# Tuning a minibinder against a fungal CENP-V/GFA domain protein

The target was a CENP-V/GFA domain-containing protein from the leotiomyceta fungi, possibly just one domain of the full protein. The binder was an 88-residue minibinder.

Target sequence: MEGECLCKAVAVKVNDDNLFGEQRRGHLCHCNNCRKVAGGIFGTNLTIEEEKVEFPKGKDNIKVYSDPDTLSGTPVKRYFCQTCGVPIMSITPIFKGKIILKLGLYPKVPVPEWESFAERRQRWETPFEGTIQYKTKSFGEKLPGSPEKAEKVQFQQ

Starting binder: GPGDFDIDNPADRERARRNLEEFLGENPEEVERIKGLSKEEALEAFIELLSKAYDKYKMESEQEIVFFYDLMLKYFRQNVPQFRGIKQ

Backbone model:
Amino acid sequence: MEGECLCKAVAVKVNDDNLFGEQRRGHLCHCNNCRKVAGGIFGTNLTIEEEKVEFPKGKDNIKVYSDPDTLSGTPVKRYFCQTCGVPIMSITPIFKGKIILKLGLYPKVPVPEWESFAERRQRWETPFEGTIQYKTKSFGEKLPGSPEKAEKVQFQQ
Amino acid sequence: GPGDFDIDNPADRERARRNLEEFLGENPEEVERIKGLSKEEALEAFIELLSKAYDKYKMESEQEIVFFYDLMLKYFRQNVPQFRGIKQ
């Protein structure tokens, strides 16, 4: 899976053969910070091993914002293209050896497995079918009507 | 296997609790050392200690990592002064 930022100065390659199979991959987040980062109504994320991620072009054009606004007090490092501002990834030391990729860069996006902070969804939105619905943080309390497990993918792009 | 952790499975949660108890029992000097640090230094040392636990128990799944982190943070909020004001 390959993507690039808006100005094309940064390219990202994800080496994983299991992104578009029957298993859902990735997650959505409705928290205020993820919406601000995405410039949209939710963030679209893939948490993946750092060794699976390459930067074919423009790694040096990536800048960081160390975001202190976290529940634990441990900053999240938010990476973006310094030229066009497109978010690339986030890194937290809580997830050792992992990167949280921002999926707006990619022409094809895996079907998400869960939604976090789903209580903050806009009233005119509906849950994505077959996703786990976490009230707030991932792997915490589920909303009523959430499936116990994400549904297998019957058709993927 | 370690990659099969299911946060909704009581047995998996209990295994994580036992692993935390074992890990803390093996590292009492580091926990005591952390009590003597500034708040900023204590947070950094907590992350290092957490990383050692991840390596010891080969925690790779997001569900296991998050659950263990929450357990260890709860222990530190109850037992380490610098952590009493930190929210989960």

The site lay mostly in target loops, including P93, I94, F95 and K96, the stretch from K137 to K149, and residues around S72. Target strands contributed T47, K98 and W114. The binder met this surface with helices 3 and 4 and several loops.

All structures and outcomes here were computed, with a model's rating of the interface deciding each verdict in place of an assay. Each mutant was built on and compared with the parent, meaning the best design up to that point.

## The N-terminal loop and helix 4

The first mutation was D8→L, in the binder's N-terminal loop. D8 formed salt bridges with target K142 and K149 and lay near the like-charged E148. The mutant was predicted to perform far worse than the parent. The model could not place it reliably on the target. A greasy side chain may sit badly among these charges, but without a structure the cause stayed uncertain.

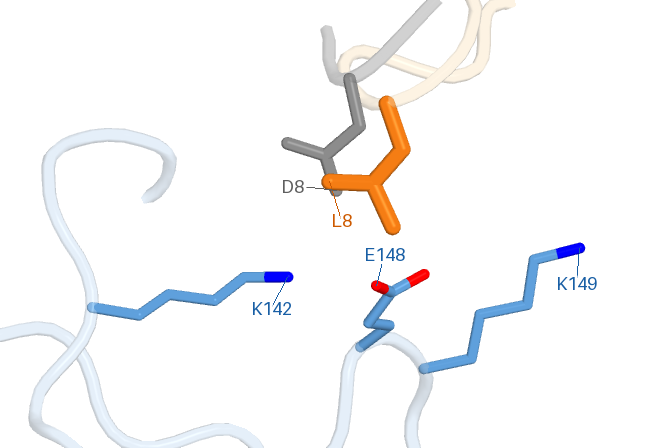
D8→L beside target K142, E148 and K149, with the old side chain gray, the new one orange and target residues blue. Here and below, any dashes link polar atoms that lie close in one sampled model; only those that persist from model to model count as bonds in the text.

In helix 4, E62→N replaced a glutamate that hydrogen-bonded to target T47 and packed against T47, F95 and F139. The calculation left binding about unchanged, so the parent stayed. N62 kept that packing, bonded to the T47 backbone, and added packing and a hydrogen bond with target K98. The negative charge appeared dispensable.

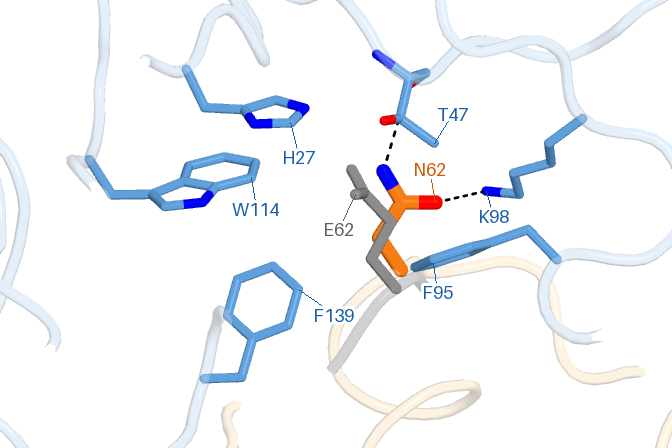
E62→N among target T47, F95, K98, W114 and F139.

I7→Q + V66→L altered the N-terminal loop and helix 4 together. Binder I7 rested on target F139, and V66 on both F95 and F139. This mutant was expected to engage the target far less tightly than the parent. No dependable bound structure emerged. Glutamine may have been too polar for F139, or leucine too large for valine's place, but the effects could not be separated.

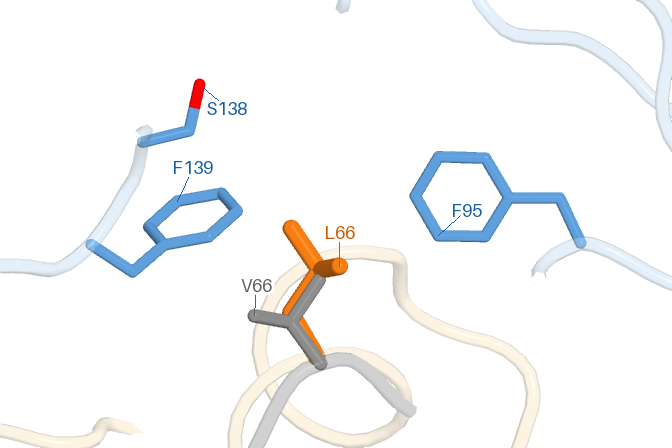
V66→L near target F95, S138 and F139.

## Helix 3 and the target's P93–K96 loop

Y54→Q exchanged a helix 3 tyrosine that hydrogen-bonded to the backbone of target I94. In the model the change helped, and this mutant became the parent. Q54 bonded to the backbones of both I94 and K96. Elsewhere, binder L50 gained packing against target I94, D55 against K96, and E62 against W114. A slim amide, able to donate and accept hydrogen bonds, probably let the helix settle closer to the loop.

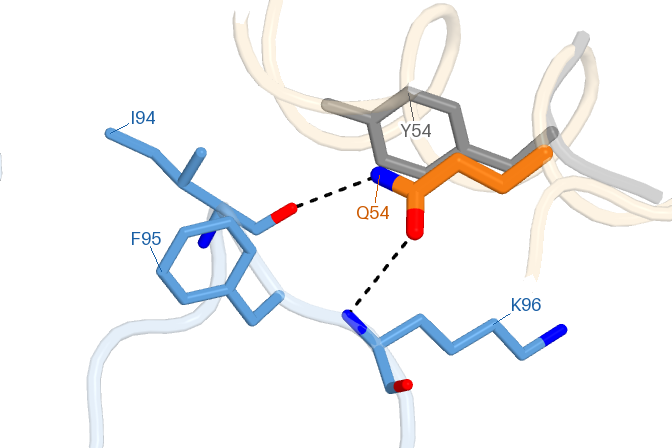
Y54→Q beside target I94, F95 and K96.

Earlier in the same helix came I47→F, where the isoleucine now touched target T74 and P93. Predicted binding ended up better, and F47 was carried forward with Q54. The phenylalanine kept those contacts and reached target I94, although binder L50 lost its packing there. Aromatic rings often lie well against proline, and this one plausibly covered the nonpolar patch more fully.

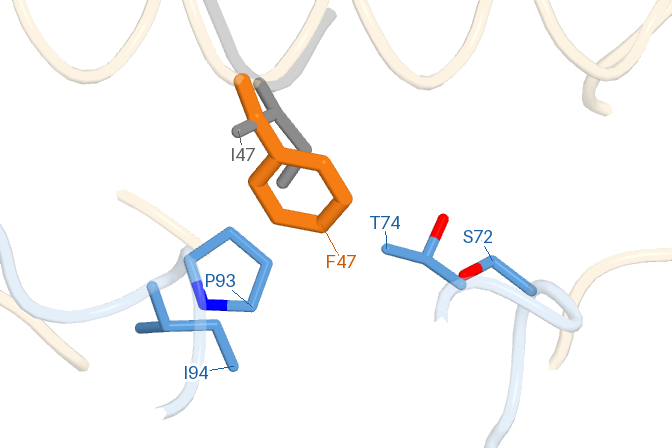
I47→F near target S72, T74, P93 and I94.

F47→L then swapped the ring that contacted target T74, P93 and I94 for a branched aliphatic side chain. The computed effect was a decrease in binding, and F47 stayed. Leucine touched T74 and P93 but fell short of I94. Hydrophobicity alone was apparently not enough, and shape and reach seemed to matter too.

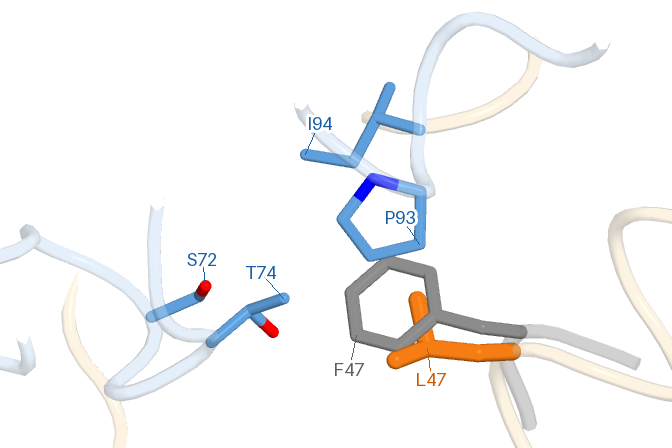
F47→L near target S72, T74, P93 and I94.

## The flanking loops and the face of helix 4

F5→P changed an N-terminal loop residue that had no consistent contact with the target. The mutant was predicted to perform worse than the parent. Proline made no steady contact either, but binder I7 lost its packing on target F139, and E62 its packing on W114. The effect was probably indirect, with proline's constrained backbone or the missing ring reshaping the loop that positioned I7.

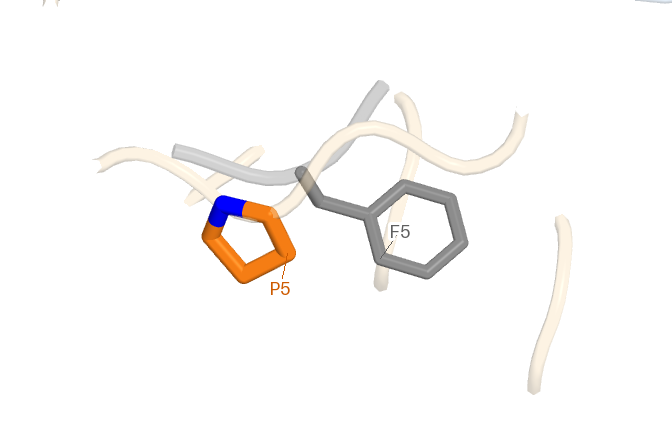
F5→P, with no target residue near enough to be drawn.

I65→R put a long, charged side chain into helix 4, where isoleucine packed against target I94, F95 and K98. The calculation indicated much weaker binding. R65 kept only the F95 packing and hydrogen-bonded to the K96 backbone. Binder E62 gained packing and a salt bridge with target K98, but helix 3 lost ground: F47 left I94, Q54 lost its bond to K96, and D55 stopped packing on K96. Arginine likely crowded a nonpolar spot bordered by lysines of like charge.

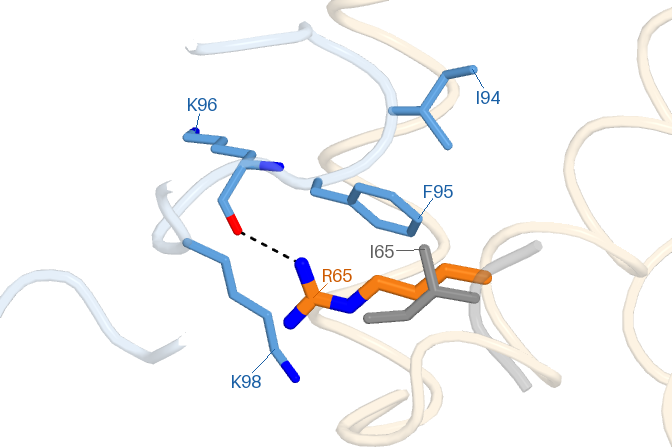
I65→R among target I94, F95, K96 and K98.

D8→P + S61→T changed two binder loops. In this parent, D8 formed a salt bridge with target K142, while S61 had no steady target contact. The mutant was modelled as binding about as tightly as the parent and was not kept. Neither new residue made a lasting contact. Unless threonine compensated, the salt bridge was expendable, suggesting that the earlier D8→L result owed more to leucine itself than to the lost charge.

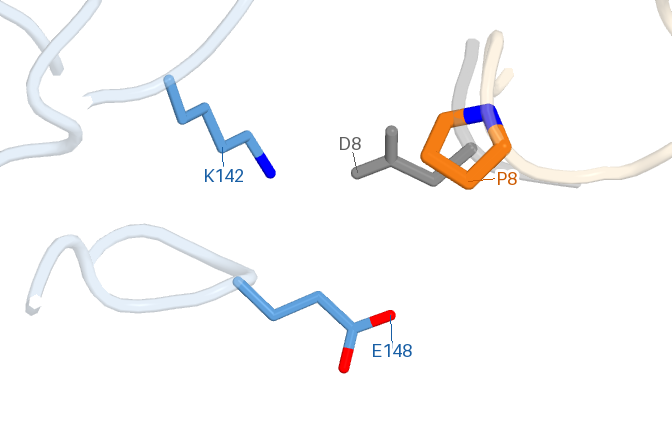
D8→P near target K142 and E148.

E62→W placed the largest side chain where glutamate hydrogen-bonded to target T47 and packed against T47, F95, W114 and F139. In the model the change hurt badly. W62 lay against T47, K98 and W114, giving up the hydrogen bond and both phenylalanines. Binder Q54 lost its bond to target K96, and E60 and I65 lost contact with K98. The indole was probably too bulky and pushed its neighbours out of place.

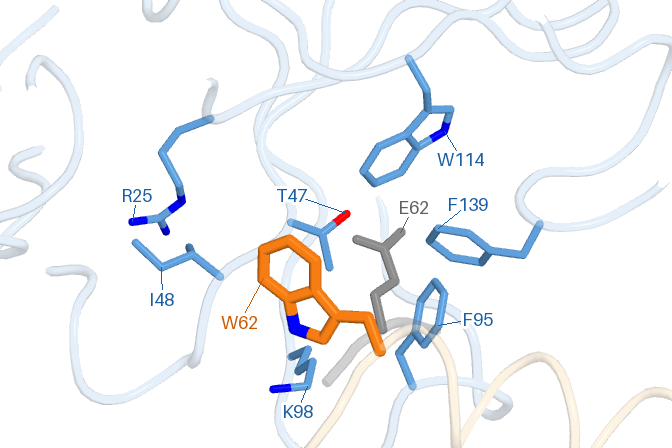
E62→W among target T47, F95, K98, W114 and F139.

In the binder's C-terminal loop, I86→V shortened a residue that leaned on target S72. Predicted binding ended up about as before, and the parent was retained. Valine made the same contact, so isoleucine's extra carbon seemed to add little at this edge.

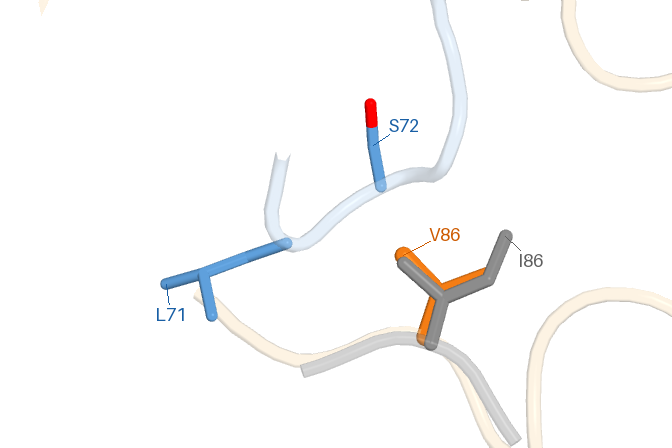
I86→V beside target L71 and S72.

F47→W + K87→E paired a helix 3 mutation with one in the C-terminal loop. Binder F47 packed against target T74, P93 and I94, while K87 only grazed L71. The computed result was a drop in binding. W47 contacted target G73, T74, P75 and P93 but left I94, and E87 made a backbone-to-backbone hydrogen bond with L71. Binder Q54 lost its bond to target K96. The larger ring may have displaced helix 3, though neither mutation was tested alone.

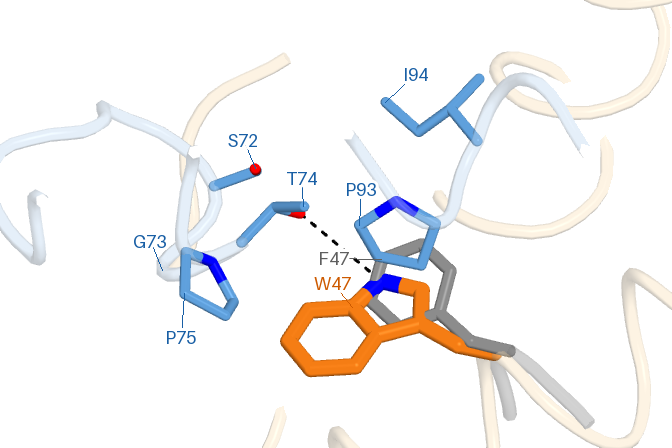
F47→W near target G73, T74, P75, P93 and I94.

## Helices 3 and 4 and their connecting loop

D55→E lengthened a helix 3 aspartate that packed against target K96 and formed a salt bridge with it. The mutant was predicted to perform on par with the parent, which stayed. E55 kept the packing without the salt bridge, and binder S51 gained packing on K96. That charge pair was perhaps worth little, as is common at protein surfaces.

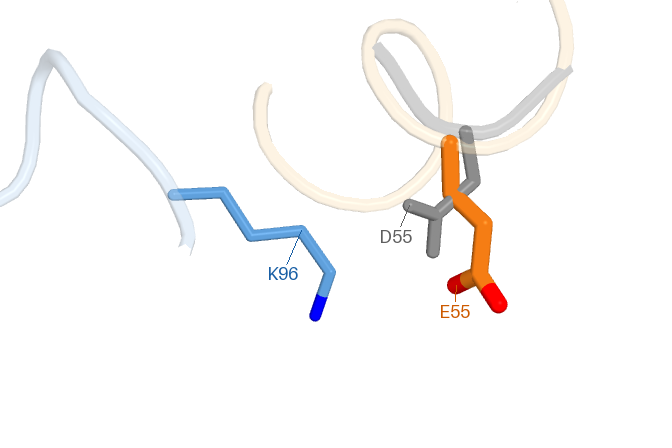
D55→E beside target K96.

E62→S trimmed the helix 4 glutamate that bonded to target T47 and touched T47, F95, W114 and F139. The calculation showed essentially no change in binding, and E62 was retained. Serine contacted only F95 and F139. Like asparagine, and unlike tryptophan, it stayed against both rings, suggesting that fitting the space mattered more than bonding to T47.

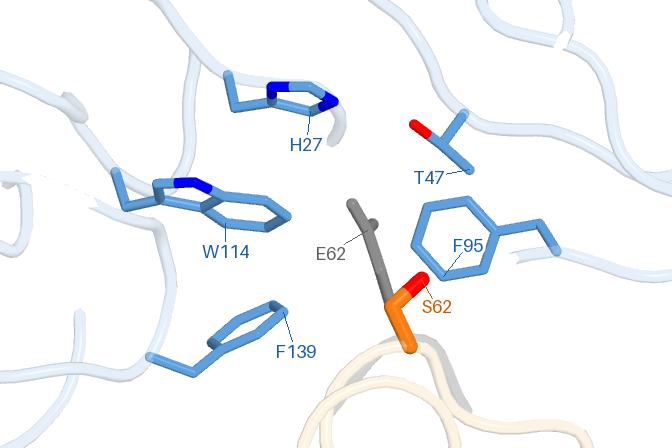
E62→S among target T47, F95, W114 and F139.

L50→M altered a helix 3 residue that only brushed target P93 and I94. The binder bearing it was expected to hold about as tightly as the parent and was set aside. Methionine just grazed I94, and binder S51 lost its hydrogen bond to target K96. Trading one marginal nonpolar contact for another apparently mattered little.

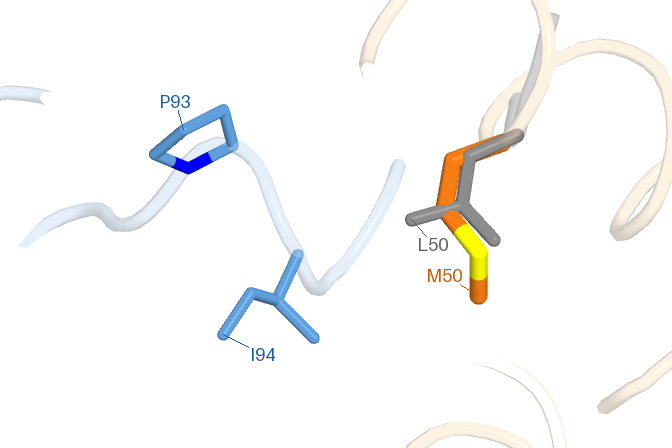
L50→M near target P93 and I94.

Next door, S51→D replaced the serine that hydrogen-bonded to target K96. In the model this change hurt, and S51 stayed. D51 packed against K96 and formed a salt bridge with it, so the contacts alone did not explain the loss. Possibly the carboxylate was costly to strip of water, or repelled binder D55 one turn away.

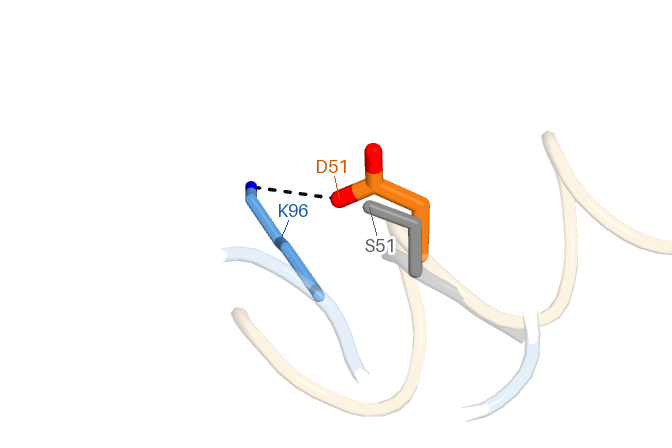
S51→D beside target K96.

E60→R + I65→V reversed a charge in the connecting loop and shortened a helix 4 residue. The backbone of binder E60 hydrogen-bonded to target K98, and I65 packed against I94, F95 and K98. Predicted binding ended up better, making this the new parent. R60 kept the backbone bond, V65 packed on I94 and F95 only, and binder L50 regained contact with I94. Valine may have allowed a closer fit, but the gain could not be assigned to either mutation.

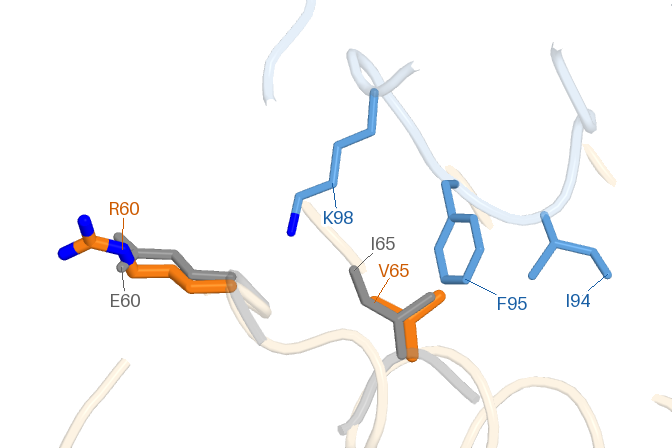
E60→R + I65→V near target I94, F95 and K98.

F47→M + R60→K changed the helix 3 ring lying on target T74, P93 and I94, along with the loop residue whose backbone bonded to K98. The computed effect on binding was a decrease, so the parent stood. Both new residues kept those contacts. Binder E62 turned toward target K98, gaining packing and a salt bridge while losing its T47 bond and W114 packing. Flexible methionine may have filled the patch less well than a ring, though K60 could also have contributed.

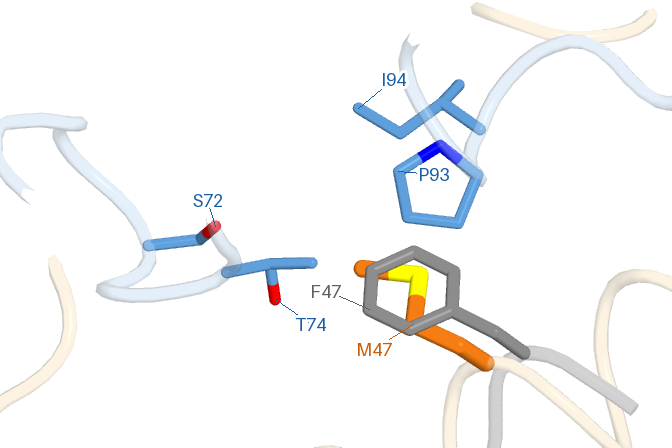
F47→M near target S72, T74, P93 and I94.

## The whole interface

The best design carried I47→F + Y54→Q + E60→R + I65→V. It was predicted to bind far better than the starting binder, with a confidently modelled interface.

Final binder: GPGDFDIDNPADRERARRNLEEFLGENPEEVERIKGLSKEEALEAFFELLSKAQDKYKMRSEQEVVFFYDLMLKYFRQNVPQFRGIKQ

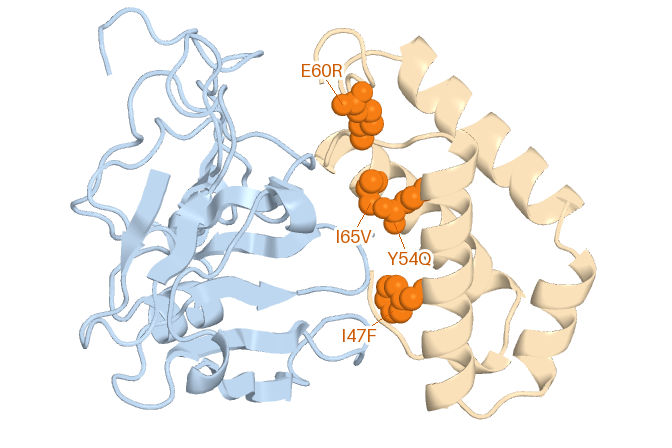
The final complex, with the target pale blue, the binder pale orange and side chains that differ from the start as orange spheres.

## What this target wants from a binder

The predictions favored close, uncrowded packing around target P93, I94, F95 and F139. At binder position 47, phenylalanine beat isoleucine and leucine, and paired mutants containing tryptophan or methionine also fell behind. Position 65 suited a compact nonpolar residue, valine or isoleucine. Binder I7 and V66 covered target F139 and seemed best left alone, although they were only changed together.

Along target I94 to K96, the models favored a glutamine at binder position 54 that bonded to the backbone, with serine rather than aspartate at 51. The best design had arginine at 60, but its contact came from the backbone and its separate value was unknown. Position 62 accepted glutamate, asparagine or serine, and positions 50, 55 and 86 tolerated conservative swaps.

The predictions argued against tryptophan at binder position 62, arginine at 65, leucine at 8 and proline at 5. Salt bridges were a poor guide, since some were lost at no apparent cost and others appeared in mutants predicted to bind less well.